# Side-chain changes in a nanobody designed against PqqA binding protein

The target was the PqqA binding protein of Xanthomonas campestris pv. campestris.

Target sequence: MSTISRDSCPALRAGVRLQHDRARDQWVLLAPERVVELDDIALVVAQRYDGTQSLAQIAQTLAAEFDADASEIETDVIELTTTLHQKRLLRL

Starting nanobody, numbered sequentially along the chain: EVQLVESGGGVVQPGGSLRLSCAASGFTISRNNLYWYRQAAGIERELIASIFLSGPKYYVDSVKGRFTISRDNSENTMYLQMNSLRAEDTGLYYCAAFNFRSPSDTGFYWGQGTLVTVSS

Structure prediction before any mutation:
């Protein structure tokens, strides 16, 4: 697996999708073999995995939206993305 | 056992203030994204405030400027200070924590809720 960096432009792997689980009022990444819960922060990050935005760009956009420090948001985005990649939910 | 317990709810007049507490046991809140949600009767639960792992805070527009989320890592507790309360703030308030680094696919811990009623 490739190492995630601020320059990575991930997308969801084929067969993986964002889904709202209405029974539990919960957003998930739904894959053929697993269902991974997302919190609200992870959801807004995952919505931007389009294969064309770098993690630095995603973090900058979210920092502006949350009126927050971009370097702190970038750290959180990279850690989240690394975790989802390790779970084989992303492609680079 | 992992547990979140809310307290501090009650009945208050419009314009009043309340401070909600959320005490955690069985895990360290400093390693989690932290949230307050509320649910009014007949409505889906809504996010109202959060603290990201790295420290940034978020508030929905309807509470911004009136509510303050905070955490005290030494007491393993987070808080919601609610000022200038309005009738539409009435509802059941839940705290939650999320560990996105968890090797399991389920990362949420939820409290049971504390009731806030704003009425004359």
């Amino acid at each position: 697996m490739s190492t995630i960096s601020r320059d990575s432009c991930p997308a969801l792997r084929a067969g993986v999708r964002l889904q709202h689980d209405r029974a539990r009022d919960q957003w998930v990444l739904l894959a053929p073999e697993r269902v991974v819960e997302l919190d609200d922060i992870a959801l807004v990050v995952a919505q931007r995995y389009d294969g064309t935005q770098s993690l630095a760009q995603i973090a900058q956009t979210l920092a502006a939206e949350f009126d927050a420090d971009a370097s702190e948001i970038e750290t959180d985005v990279i850690e989240l993305t690394t975790t989802l990649h390790q779970k084989r939910l992303l492609r680079l | 056992e992992v547990q979140l317990v809310e307290s501090g709810g009650g009945v208050v007049q419009p314009g009043g203030s309340l401070r909600l507490s959320c005490a955690a046991s069985g895990f360290t809140i400093s390693r989690n994204n932290l949230y307050w949600y509320r649910q009014a009767a007949g409505i889906e639960r809504e996010l109202i405030a959060s603290i990201f792992l790295s420290g940034p805070k978020y508030y929905v527009d309807s509470v911004k400027g009136r509510f303050t989320i905070s955490r005290d890592n030494s007491e393993n507790t987070m808080y919601l200070q609610m000022n200038s309360l309005r009738a539409e703030d009435t509802g059941l308030y839940y705290c939650a924590a999320f560990n996105f680094r968890s090797p399991s696919d389920t990362g949420f811990y939820w409290g049971q809720g504390t009731l806030v009623t704003v009425s004359s």

All structures and outcomes were computational predictions, and none was measured in the laboratory.

## The binder loops facing target F66, D39 and L80

The first mutant, Y58H+G107P, was predicted to be neutral, so the starting design remained the reference. In CDR2, histidine lay against target F66 as tyrosine had. In CDR3, proline, which has no backbone NH, lost the glycine's main-chain hydrogen bond to target E37, apparently at little net cost.

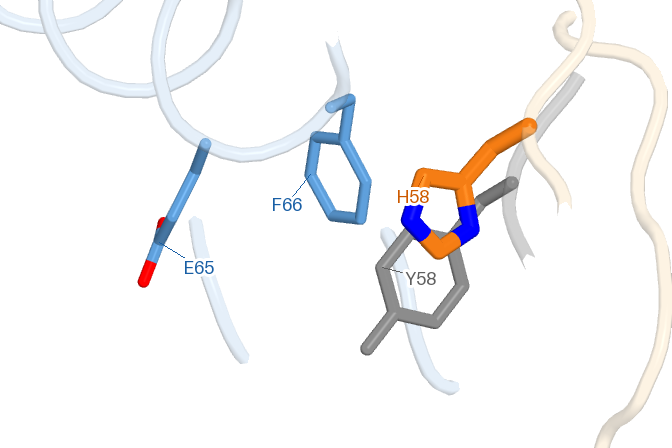
Y58H beside target E65 and F66, with the old side chain in gray, the new one in orange and target residues in blue. Throughout, dashed lines are the polar contacts of just the one model drawn; a bond that most other predictions lack is treated as absent in the text.

P56V+F100Y was predicted to strengthen binding and became the reference. In CDR2, V56 kept the proline's contacts with target A68 and I73 and added E72. In CDR3, F100 had rested on target E79 and L80, whereas Y100 touched A42, L80 and T83 and hydrogen-bonded to D39. Either change could have supplied the gain.

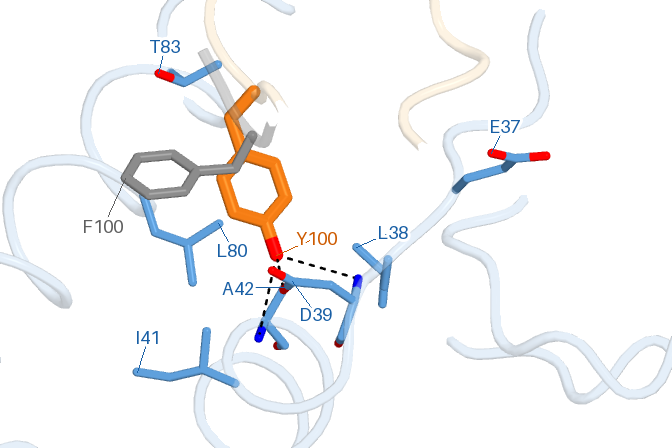
F100Y among target residues including D39, A42, L80 and T83.

Y35H+F52A was expected to leave affinity about the same and was not kept. In CDR1, H35 preserved the hydrogen bond to target D39 and reached I41, while the small A52 in CDR2 retained target I41 but lost F66. Binder N33 and S50 also met I41, perhaps compensating for the missing ring.

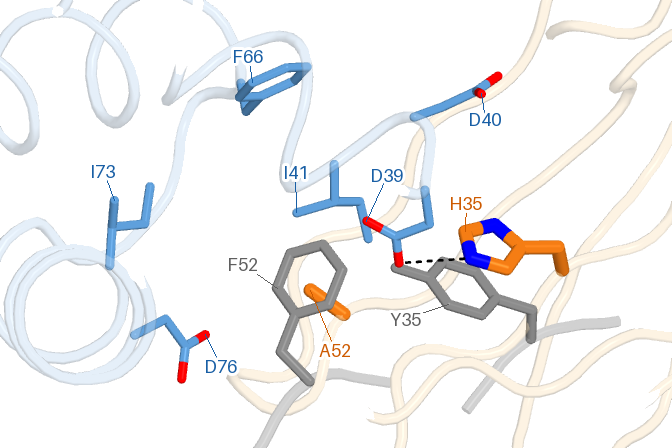
Y35H+F52A with target D39, D40, I41, F66, I73 and D76.

N32S+Y58H+R101G was predicted to be beneficial and was carried forward. Binder position 32 made no lasting contact in either form, and H58 stayed on target F66. G101 gave up the arginine's salt bridge to target E79, while binder L53 gained a backbone hydrogen bond to target D76. Glycine may have let CDR3 settle differently, but the contacts did not clearly explain the improvement.

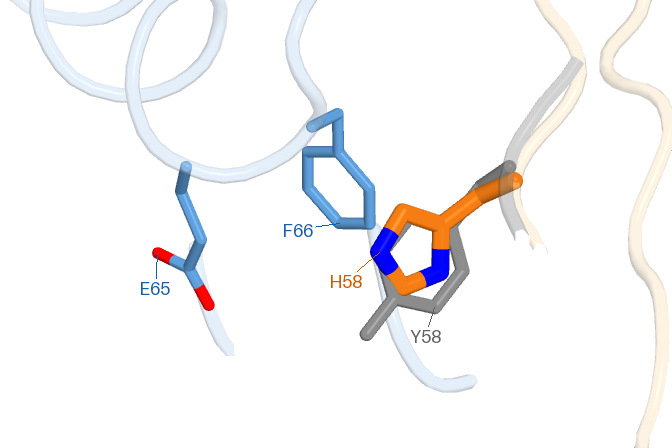
Y58H next to target E65 and F66.

On its own, H58V was predicted to be neutral and was not adopted. Valine touched target F66 as histidine had, suggesting that this contact needed no ring. Framework residues Y37 and L47 engaged target D40, while binder F52 and L53 lost contacts.

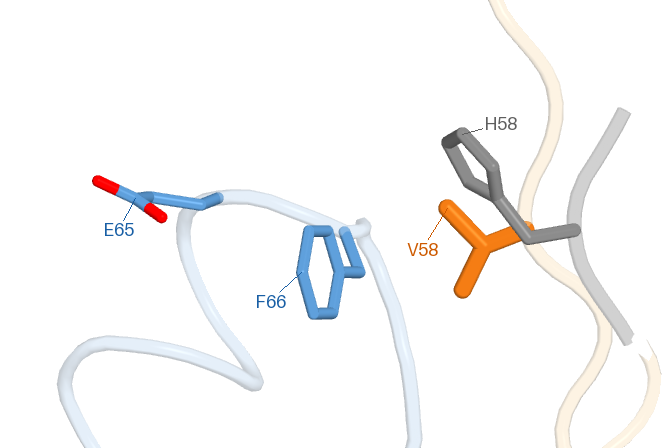
H58V next to target E65 and F66.

## The target helix at D76 and strand at E37

S54E+G107N was predicted to weaken binding greatly, and the mutant could not be placed reliably on the target. In the reference, S54 of CDR2 hydrogen-bonded to target D76 and touched E72, and the G107 backbone bonded to target E37. A longer, negatively charged residue at 54 would plausibly be repelled by its acidic neighbours.

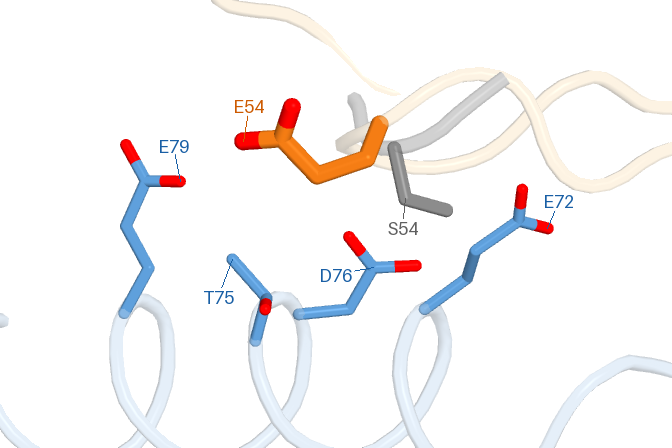
S54E with target E72, T75, D76 and E79.

G107N alone had no appreciable effect on predicted binding, and the reference stood. Asparagine preserved the main-chain hydrogen bond to target E37. This tolerance pointed to S54E as the likely source of the preceding loss.

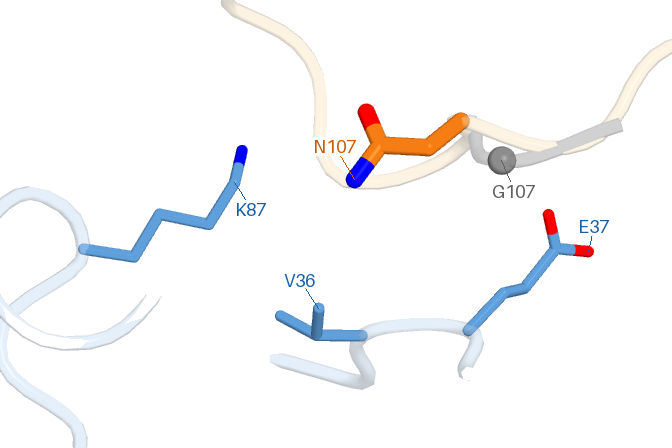
G107N with target V36, E37 and K87.

A large reduction in affinity was expected for F52Y+K57T+F108S, whose binding mode was uncertain. Binder F52 had sat among target I41, F66, I73 and D76, whereas binder K57 only grazed F66. In CDR3, F108 had covered target Q26 and D39. Serine could hardly cover the same surface, although this mutant did not separate the changes.

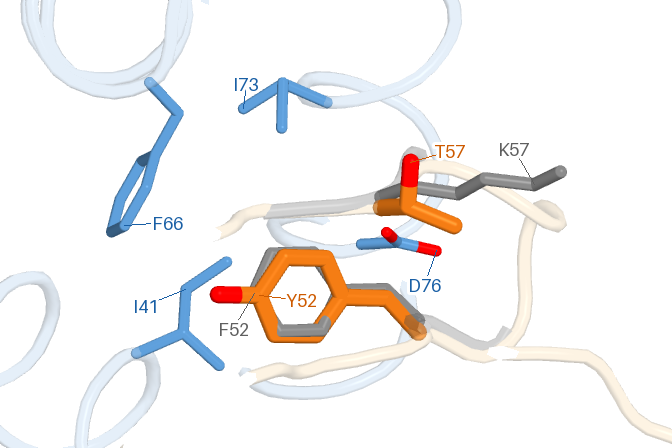
F52Y+K57T with target I41, F66, I73 and D76.

H58F+Y100S+F108S was predicted to be strongly deleterious and yielded no dependable complex. It kept a ring at the position facing target F66 but removed the CDR3 rings that had met target L80, Q26 and D39. Replacing these broad surfaces with small polar groups was a plausible cause.

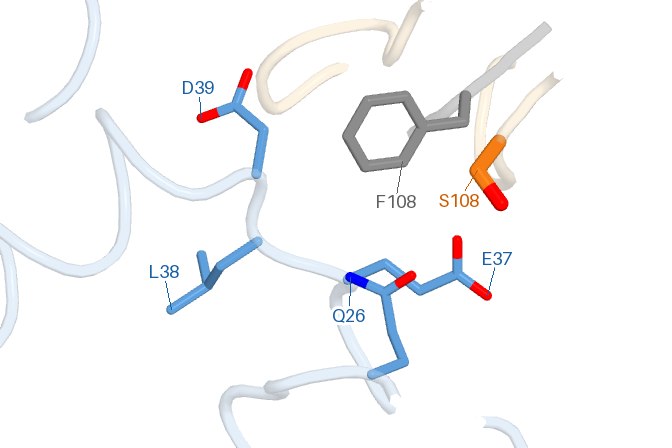
F108S with target Q26, E37, L38 and D39.

F52Y+F98Y+F108G was predicted to weaken binding and was set aside. The new tyrosines both formed hydrogen bonds, Y52 to target D40 and Y98, in CDR3, to target Q26. G108, however, merely brushed target E37, having lost the phenylalanine's packing and its backbone hydrogen bond. Removal of F108 was common to this mutant and the preceding two.

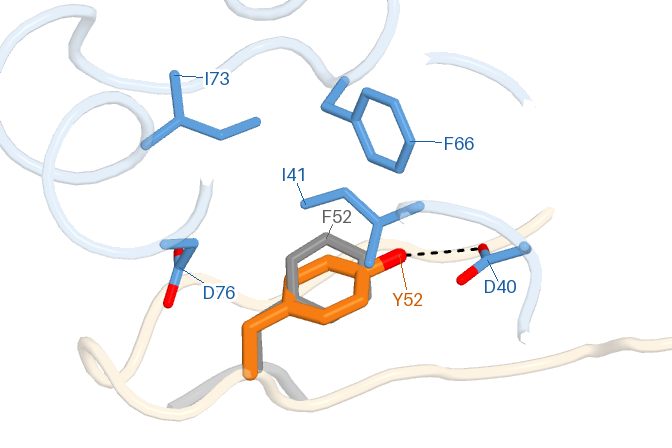
F52Y with target D40, I41, F66, I73 and D76.

For S54R+H58L+G101S, affinity was expected to fall sharply. Binder R54 formed a salt bridge with target D76, L58 stayed against target F66, and S101 gained a hydrogen bond to target E79. Yet the hydrogen bonds from binder S54 and the L53 backbone to D76 disappeared. Close approach of CDR2 to this helix may have mattered more than complementary charge.

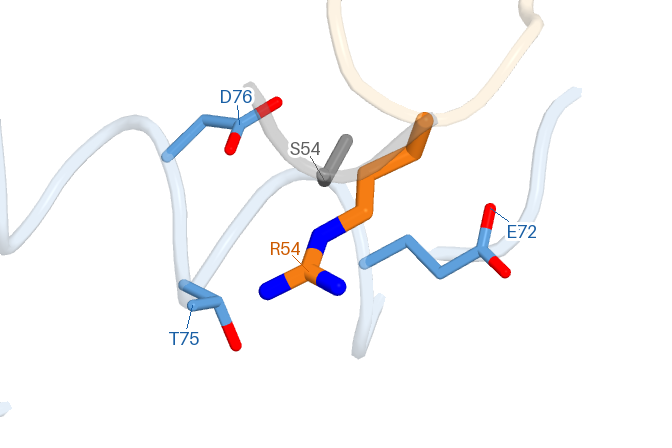
S54R with target E72, T75 and D76.

## The target surface from R34 to I41

F52I+D105K was predicted to weaken binding severely, leaving the new contacts uncertain. D105 in CDR3 had formed salt bridges with target R34 and K87, so lysine put a positive charge where a negative one had been complementary. Isoleucine also removed the ring lying against target I41 and F66, and either loss could have contributed.

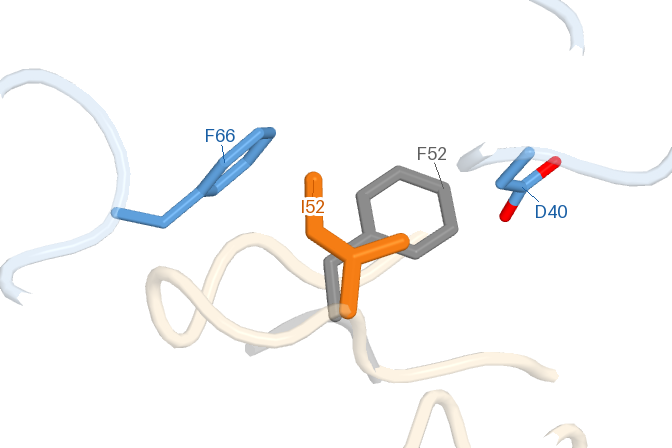
F52I with target D40 and F66, the old binder superimposed on the new pose.

F98N+Y100F+G101R was expected to reduce affinity greatly, and no trustworthy arrangement emerged. Binder F98 had lain along target E37, L38 and D39, Y100 had touched target L80, and G101 had no stable partner. Because the starting design had accommodated both F100 and R101, suspicion fell mainly on the small, polar asparagine at 98.

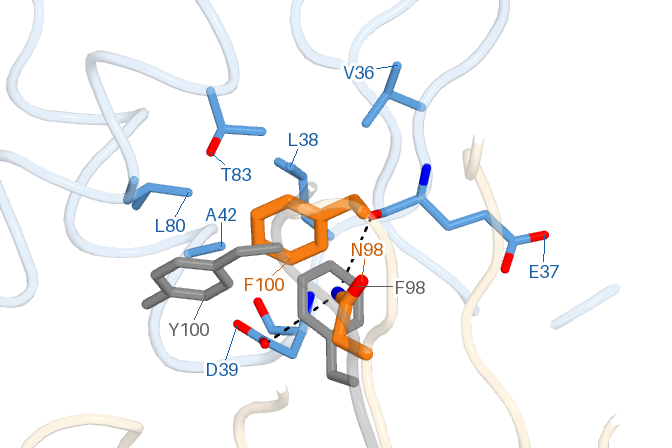
F98N+Y100F among target residues including E37, L38, D39 and L80.

F52Y+F98Y+G107N was expected to enhance affinity and became the reference. Y52 kept target I41 and F66 and exchanged its I73 and D76 contacts for a hydrogen bond to D40, which binder Y35 now also engaged. Y98 retained the phenylalanine's packing and bonded to the backbone of target E37, while N107 kept its own main-chain bond to that residue. As G107N alone had been neutral, the tyrosines probably contributed, which further implicated F108G in the earlier result for F52Y+F98Y+F108G.

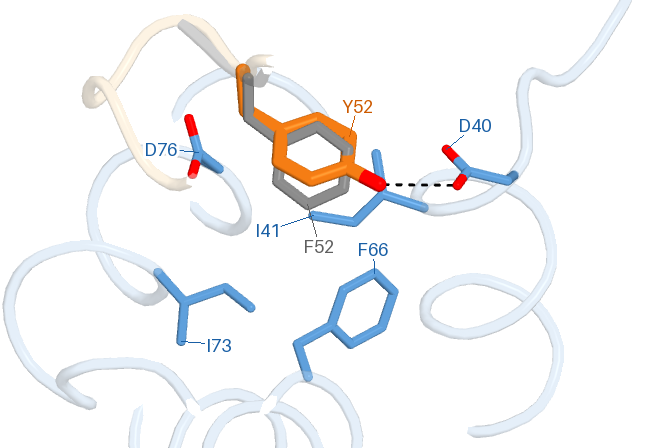
F52Y with target D40, I41, F66, I73 and D76.

## The CDR2 edge at target F66 and the CDR3 contacts

The single change H58K was predicted to strengthen binding and was retained in the reference. Lysine lay against target F66 as histidine had, so the contacts did not account for the gain. General attraction to an acidic surface that included target E65 was possible, although no salt bridge appeared.

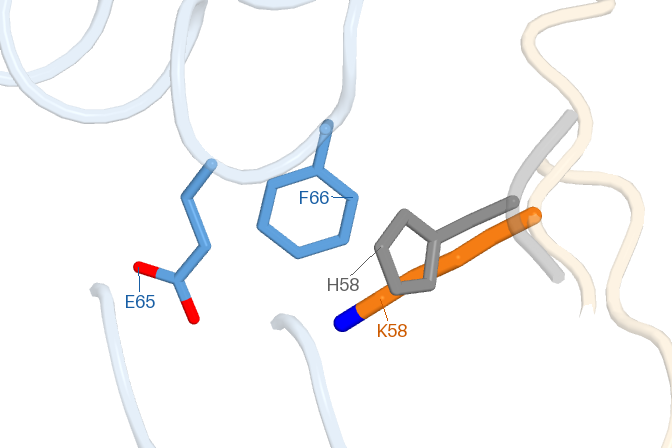
H58K next to target E65 and F66.

D105T+T106S+F108G was predicted to be highly deleterious, with no reliable placement of the binder. T106 had only skimmed target E37, but D105 had paired with target R34, and F108 had spanned target Q26 and E37 through D39. Losing both the charge and the ring probably undermined the hold of CDR3 on this strand.

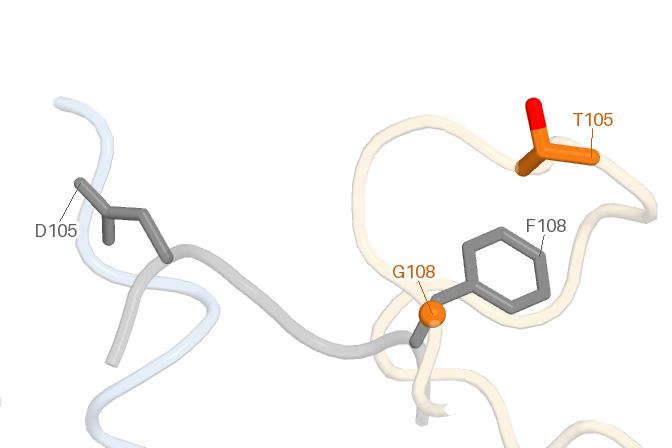
D105T+F108G, with the old binder superimposed on the new pose.

Much weaker binding was predicted for K58F+Y98K, whose modelled position was doubtful. Binder K58 had touched target F66, a contact that the rings of tyrosine and histidine had also made. Y98K therefore seemed the likelier cause, since a flexible lysine might not replace a flat ring along target E37 to D39, despite their negative charge.

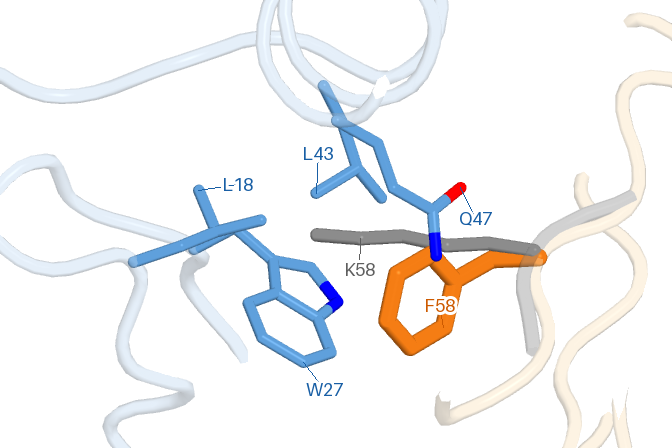
K58F with target L18, W27, L43 and Q47, the old binder superimposed on the new pose.

Y52F+Y100R was expected to reduce affinity substantially. Whereas Y100 had touched target E79 and L80, R100 kept L80 and formed a salt bridge with D76. F52 retained target F66 but lost D40 and I41, and binder Y35 also released D40. The new ion pair apparently did not offset the disruption around D40, though the arginine itself may have shared the blame.

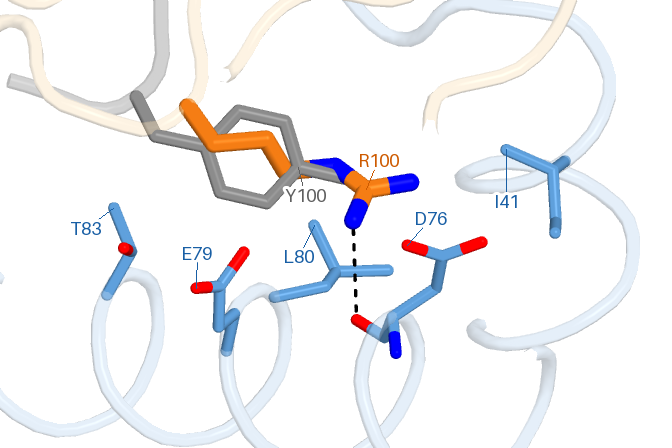
Y100R with target I41, D76, E79, L80 and T83.

K58N+D105R+F108Y was predicted to weaken binding markedly, and its contacts could not be assigned with confidence. Asparagine removed the favourable lysine beside target F66, arginine reversed the charge facing target R34, and tyrosine added a hydroxyl to the ring against target Q26 and D39. Charge repulsion was a reasonable explanation, but it was not isolated.

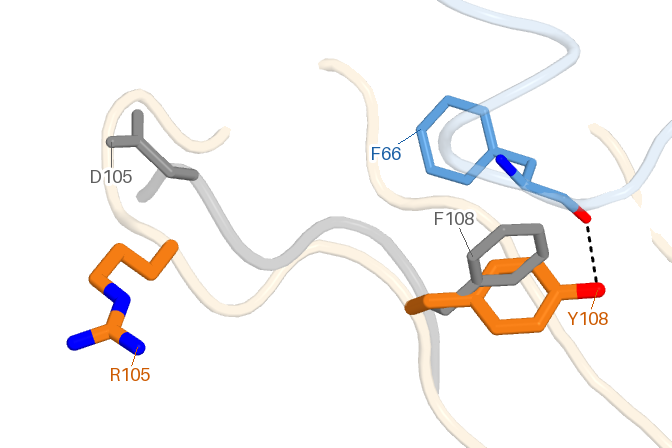
D105R+F108Y with target F66, the old binder superimposed on the new pose.

## The interface as a whole

The best design was the reference established by H58K. It differed from the start by N32S+F52Y+P56V+Y58K+F98Y+F100Y+R101G+G107N and was predicted to bind far more strongly, through a confidently modelled interface.

Final sequence: EVQLVESGGGVVQPGGSLRLSCAASGFTISRSNLYWYRQAAGIERELIASIYLSGVKKYVDSVKGRFTISRDNSENTMYLQMNSLRAEDTGLYYCAAYNYGSPSDTNFYWGQGTLVTVSS

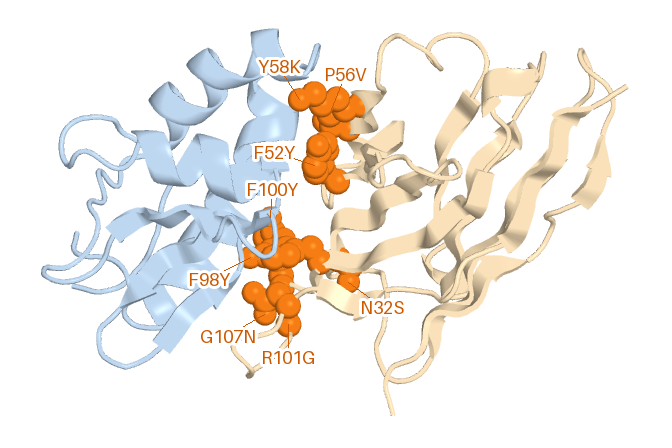
The final complex, with the target in pale blue, the binder in pale orange and side chains that differ from the start as orange spheres.

Overall, the predictions favoured a binder that covered this largely acidic site with aromatic rings and hydrogen-bonding groups. In CDR3, that meant rings at 98 and 108 along target E37 to D39, a ring at 100 against target L80, and an aspartate at 105 facing target R34. Binder N33, Y35 and Y52 supplied hydrogen bonds to the target D39 and D40 pair, and tyrosines at 52 and 98 were favoured together when F108 was present. In CDR2, the preferred combination was a small serine at 54 against target D76, valine at 56, and lysine at the otherwise fairly tolerant position 58.

The predictions disfavoured mutants that replaced F108, removed the ring at 98 or 100, lost or reversed the charge at 105, or placed a long charged residue at 54, although all of these changes were tested alongside others. New salt bridges to target D76 did not rescue mutants that lost existing hydrogen bonds, so added positive charge appeared useful only where it left the packing and hydrogen bonding intact.